Engineer: The target is the antitoxin Xre/MbcA/ParS-like toxin-binding domain-containing protein.

Target sequence: MQTQTGTAVSLLELLSTFPSLRTIGLLRQIVGTSERTLKAQVAKDPSATLTLEQSKRAEQVSAILSQAAKVLGSTAAADAWMTRKAIGLDRKMPLELMMTPEGCLALRDYLVRIEYGVYC

Starting minibinder sequence: MKEDIERYKRLLKEIKDPKEKARQQQEFKEVMEEFEFVAAYSTKEKSEKYFHALMMYVFSQIEKRKAQ

Here is the predicted structure of the unmutated complex.
Amino acid sequence: MQTQTGTAVSLLELLSTFPSLRTIGLLRQIVGTSERTLKAQVAKDPSATLTLEQSKRAEQVSAILSQAAKVLGSTAAADAWMTRKAIGLDRKMPLELMMTPEGCLALRDYLVRIEYGVYC
Amino acid sequence: MKEDIERYKRLLKEIKDPKEKARQQQEFKEVMEEFEFVAAYSTKEKSEKYFHALMMYVFSQIEKRKAQ
């Protein structure tokens, strides 16, 4: 089936919503691009798309942050949450887990457990 | 919140190993810090739900360690 690719504009919008993603070097580690690169792409072509790999990683991160905002009550809370060590994540920061697809799965599971209060 | 704190206090009394007791007390301090963080951004209802979820995780870890 046709794969869905994200746009450079949509990833820039994500950075605006969650400024903690602007920490130097972080976006490159998570998605494989930088804010500078995205801005240059959009300047050339407002419809610029991400690679398939970048799109998959960006979608994973976006989904996690949307879920976190729902669970914690706001996008501001989710943004602040990204850099706080969490006891339920073995005292790792969420942004550390976002660096791999496996970590993203662990974050989604964690947020589901928090939302429904199901650890027992 | 009150019920979870009371359960935690009862479980803490059952822990005889001083190192494990100190660990559980530190974990509760960390839960309170996380709760206070969320409470600054969120409604009372959502922050208390989050506290409950954190305590459920703590209780599950205590049970897991007993089974080891």

Analyst: All the structures and binding effects we discuss are computed predictions, not measurements.

Engineer: Judge the binder's S42H variant: does predicted binding drop?

Analyst: Yes, it drops. Ser42, in a binder loop, hydrogen-bonds to the backbone of target Leu72. With histidine, the binder cannot be placed reliably. A small hydroxyl probably suits that close approach better than a ring. The starting design remains the current lead.

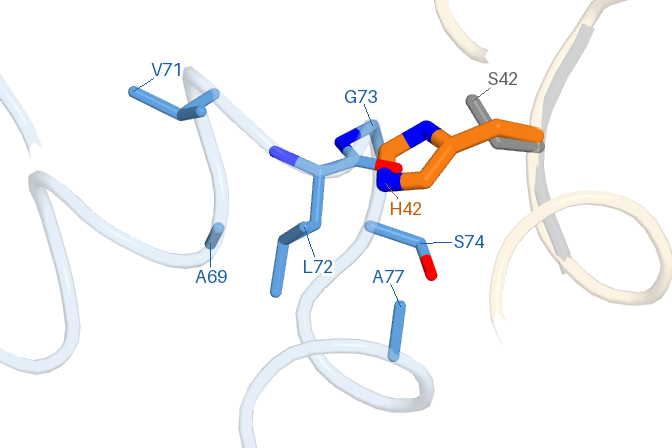
S42H is laid onto the earlier design's pose near target Leu72 and Gly73, with the old side chain gray, the new one orange and target residues blue. Only one of the repeated predictions is pictured each time, with dashes for its possible hydrogen bonds; some don't hold up in repeat predictions, and the text doesn't count them.

Engineer: Is the effect of E30R with L54V on predicted affinity positive, negative, or null?

Analyst: Negative. Glu30, on binder helix 2, forms a salt bridge with target Arg91, while Leu54, on helix 3, only grazes target Ile87 and Tyr110. The new contacts are uncertain. Two facing arginines may repel, but the swaps' effects cannot be separated.

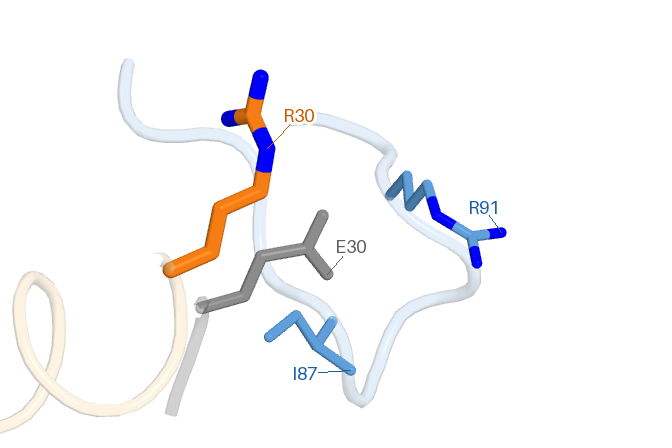
E30R is shown with target Ile87 and Arg91.

Engineer: Is Y57E an upgrade?

Analyst: No, a predicted downgrade. Tyr57, on binder helix 3, rests against target Ile87 and Gly88. The variant has no dependable pose, but a charged carboxylate seems a poor substitute for a ring covering a nonpolar surface.

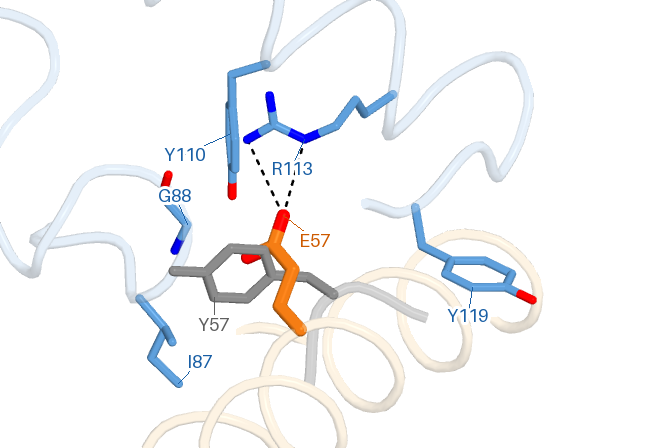
Y57E is shown with target Ile87, Gly88 and Tyr110.

Engineer: Is predicted binding lower or higher after K46W with Y50V?

Analyst: Much lower. On binder helix 3, Lys46 hydrogen-bonds to the backbone of target Lys70, and Tyr50 lies against target Leu72 and Ile114. How this variant docks is unclear. Losing lysine's flexible reach could hurt, as could shrinking the ring to valine.

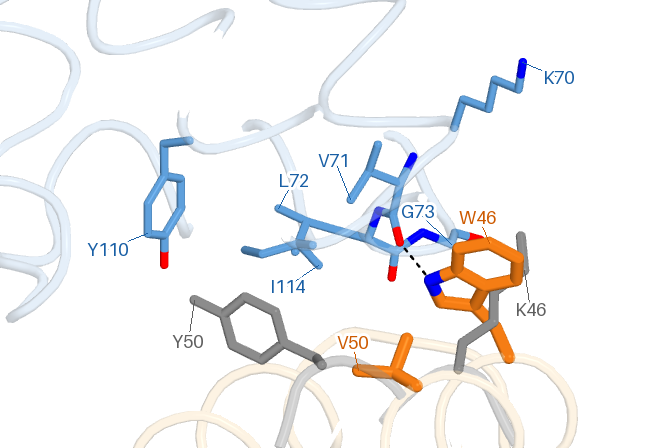
K46W and Y50V are shown with target Lys70, Leu72 and Ile114.

Engineer: Judge E27F: does modelled binding drop?

Analyst: Yes, it drops. Glu27, on binder helix 2, touches target Ile87 and forms a salt bridge with target Arg91. No trustworthy arrangement emerges for phenylalanine. It might cover the isoleucine, but it cannot pair with the arginine's charge, which may explain the loss.

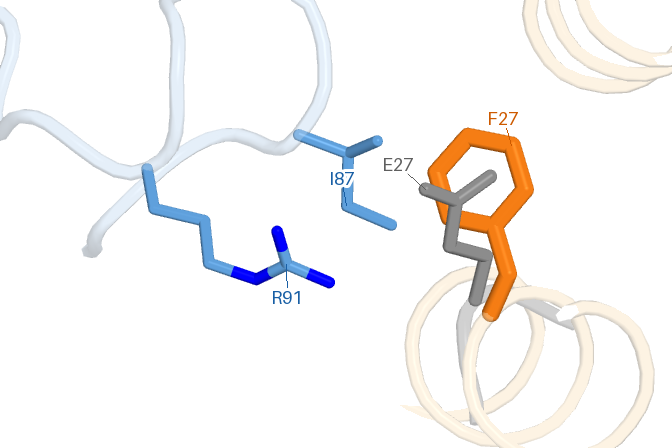
E27F is shown with target Ile87 and Arg91.

Engineer: Is the predicted effect of F35Y with Y50F positive, negative, or null?

Analyst: Positive, and this variant becomes the current lead. Position 35, on binder helix 2, has no lasting target contact with either residue. Binder Phe50 meets target Leu72 and Ile114 as tyrosine does, while binder Val38 loses contact with Leu72. Shedding the hydroxyl may suit that greasy patch, but neither swap can take the credit alone.

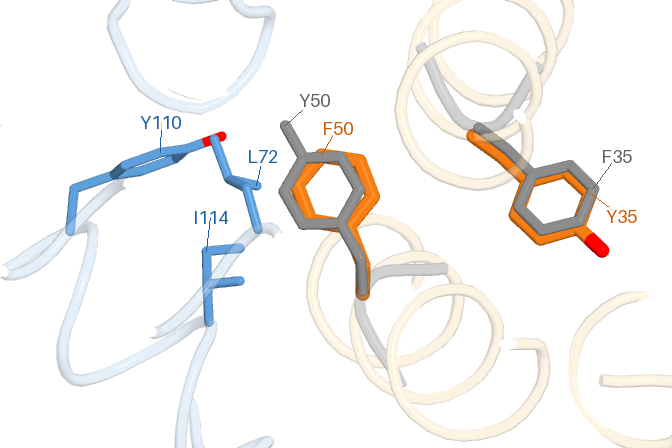
Y50F and F35Y are shown with target Leu72, Tyr110 and Ile114.

Engineer: Is M56R an upgrade?

Analyst: No, more of a sidegrade in the predictions. Met56, on binder helix 3, leans on target Tyr119, whereas arginine hydrogen-bonds to the backbone of target Gly117. One contact may offset the other. The current lead keeps methionine.

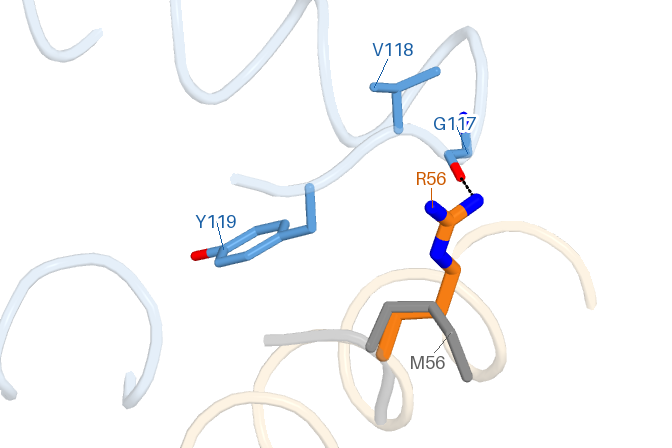
M56R is shown with target Gly117, Val118 and Tyr119.

Engineer: Is expected binding lower or higher after K46E?

Analyst: Lower. Binder Lys46 donates a hydrogen bond to the backbone of target Lys70, while glutamate merely brushes target Leu72 and Gly73. A carboxylate cannot donate to a backbone carbonyl, which likely explains the cost.

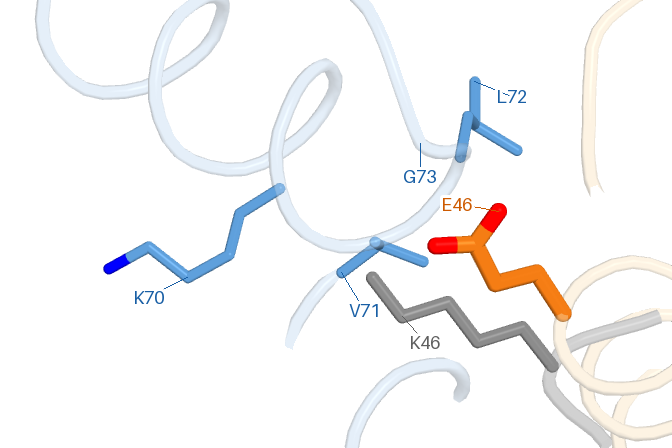
K46E is shown with target Lys70, Leu72 and Gly73.

Engineer: Judge E34H: does computed binding drop?

Analyst: Yes, sharply. Glu34, on binder helix 2, sits against target Ala86 and hydrogen-bonds to the backbone of target Ile87. The histidine variant's placement is unresolved, but its ring probably cannot reproduce glutamate's reach and hydrogen-bond geometry.

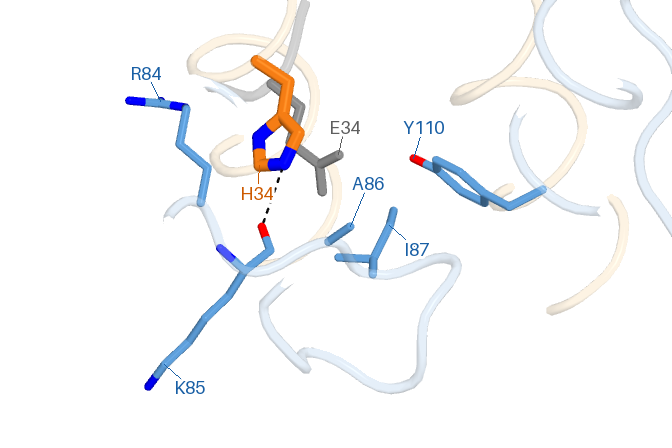
E34H is shown with target Arg84, Ala86 and Ile87.

Engineer: Is the effect of E34L with F50D on predicted affinity positive, negative, or null?

Analyst: Strongly negative, with no reliable pose. Leucine cannot make binder Glu34's side-chain hydrogen bond to target Ile87, and aspartate puts a charge where binder Phe50 meets target Leu72 and Ile114. Either mismatch could contribute.

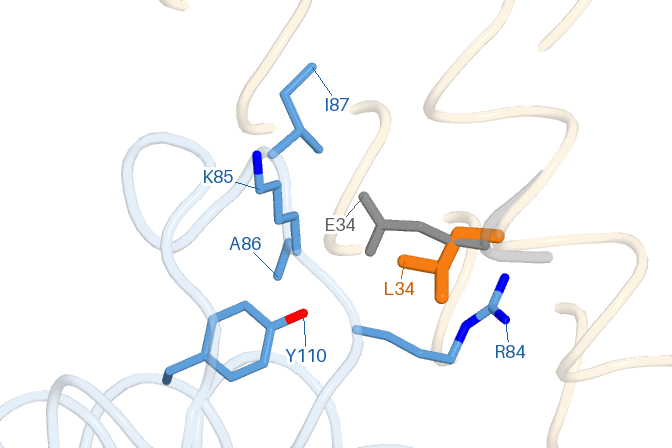
E34L is laid onto the earlier design's pose near target Ala86 and Ile87.

Engineer: Is F37V an upgrade?

Analyst: Yes, a large predicted upgrade, and it joins the current lead. Phe37, on binder helix 2, presses against target Ala80, Trp81 and Arg84, and valine keeps Ala80 and Arg84. Binder Glu34 now touches and hydrogen-bonds to target Trp81, and binder Val38 regains target Leu72. The bulky ring may keep the helix from settling against the target.

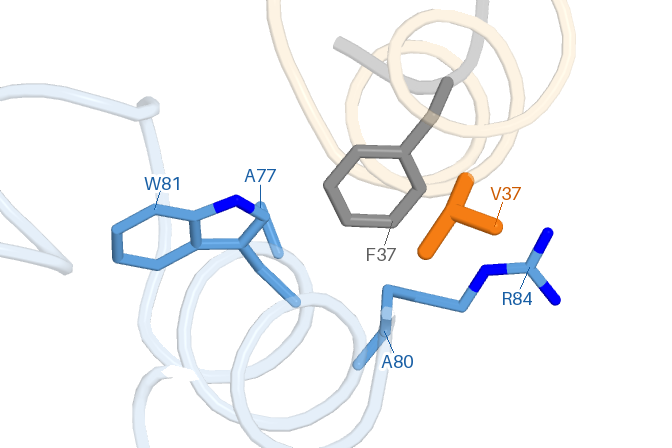
F37V is shown with target Ala80, Trp81 and Arg84.

Engineer: Is modelled binding lower or higher after K49I?

Analyst: Neither; essentially the same. Lys49, on binder helix 3, touches target Glu115 and hydrogen-bonds to its backbone. Isoleucine only skims target Ile114, and binder Ala53 loses target Tyr119. These contacts appear dispensable, though the current lead keeps lysine.

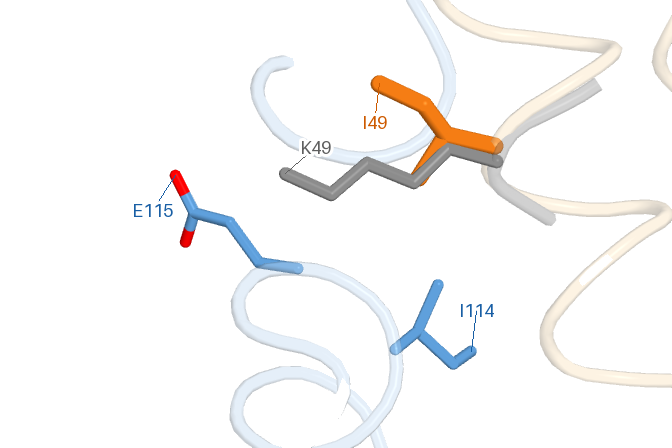
K49I is shown with target Ile114 and Glu115.

Engineer: Judge D4L: does predicted binding drop?

Analyst: No, it holds steady. Position 4 is on binder helix 1, where neither aspartate nor leucine keeps any contact with the target, which probably explains the indifference. The swap is not carried forward.

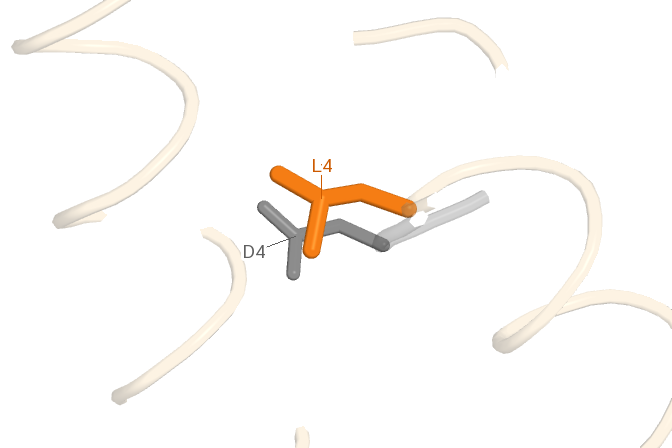
D4L is shown with no target residue close enough to draw.

Engineer: Is the effect of V37S on computed affinity positive, negative, or null?

Analyst: Null, so valine stays. Serine makes only glancing contact with target Ala80 and Arg84, where valine fits closely. Binder Val31 loses target Ile87, and binder Glu34 loses its packing and hydrogen bond with target Trp81. Since that costs little, the gain from F37V probably owes more to removing bulk than to the Trp81 bond.

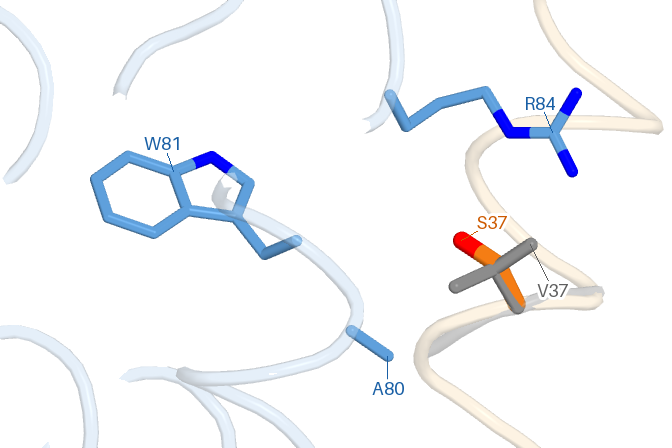
V37S is shown with target Ala80, Trp81 and Arg84.

Engineer: Is H52M an upgrade?

Analyst: No, a predicted sidegrade. His52, on binder helix 3, rests on target Tyr119, while methionine finds no stable partner. That contact seems to add little by itself, and the current lead is unchanged.

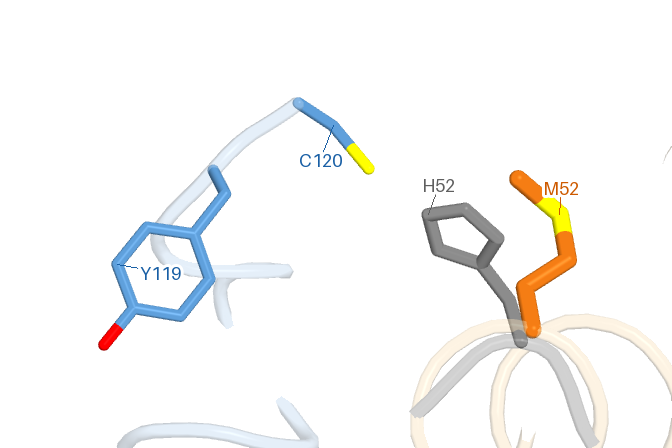
H52M is shown with target Tyr119 and Cys120.

Engineer: Is predicted binding lower or higher after E34W?

Analyst: Far lower. Tryptophan spreads across target Trp81, Arg84, Ala86, Ile87, Pro94 and Tyr110 and hydrogen-bonds to the Trp81 backbone. But glutamate's bond to the Ile87 backbone disappears, binder Glu27 loses target Ile87 and its Arg91 salt bridge, and binder Met56 loses target Tyr119. The large ring seems to gain local contact at the expense of the wider fit.

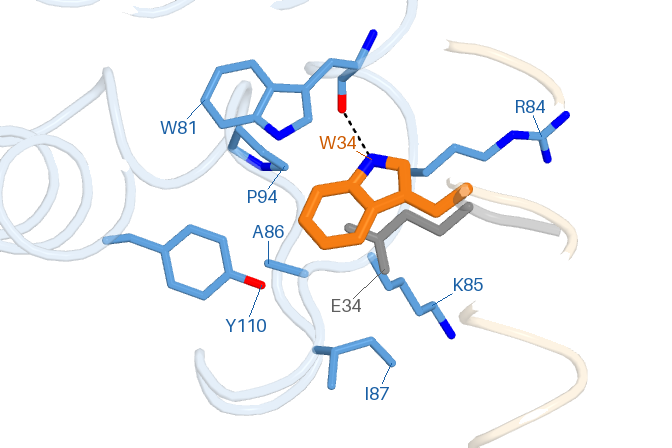
E34W is shown with target Trp81, Ala86, Ile87 and Pro94.

Engineer: Judge Y41I: does expected binding drop?

Analyst: Yes, steeply. Tyr41, on binder helix 2, covers target Ala76, Ala77 and Ala80. Isoleucine keeps the first two and the backbone hydrogen bond to target Ser74, but misses Ala80. Binder Glu34 loses target Trp81, and target Leu72 loses binder Val38 while gaining binder Lys46. A broad ring probably seats better on this alanine patch than a branched chain.

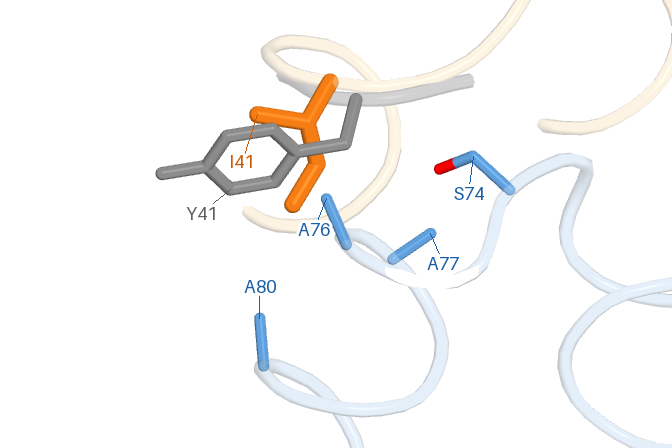
Y41I is shown with target Ser74, Ala76, Ala77 and Ala80.

Engineer: Which design is best overall?

Analyst: The current lead, carrying F35Y, F37V and Y50F, is predicted to bind far better than the start, with a confidently modelled interface.

Final sequence: MKEDIERYKRLLKEIKDPKEKARQQQEFKEVMEEYEVVAAYSTKEKSEKFFHALMMYVFSQIEKRKAQ

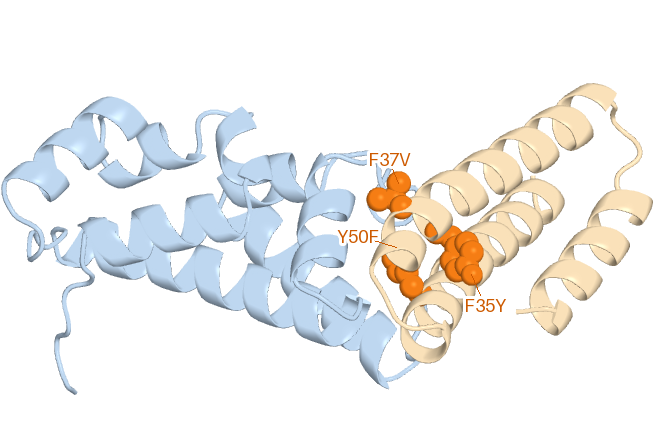
The whole final complex shows the target in pale blue and the binder in pale orange, with the F35Y, F37V and Y50F side chains as orange spheres.

Engineer: What does this target want from a binder?

Analyst: The predictions favor an interface carried by binder helices 2 and 3. On helix 2, they favor Glu34 bonding to the backbone of target Ile87, a broad ring at 41 over the target's alanines, and a small residue such as valine or serine at 37. Glutamate suits 27, and perhaps 30, opposite target Arg91.

Binder Ser42 and Lys46 supply hydrogen bonds to the target backbone. On helix 3, the predictions favor Tyr57 over target Ile87 and Gly88, and probably a ring at 50 against target Leu72 and Ile114, though that position only changes in paired swaps. Binder positions 4, 49, 52 and 56 each tolerate the swap tried.

They disfavor replacing Glu34, adding a bulky ring at 37 or 42, shrinking Tyr41 to isoleucine, and putting negative charge at 46 or 57.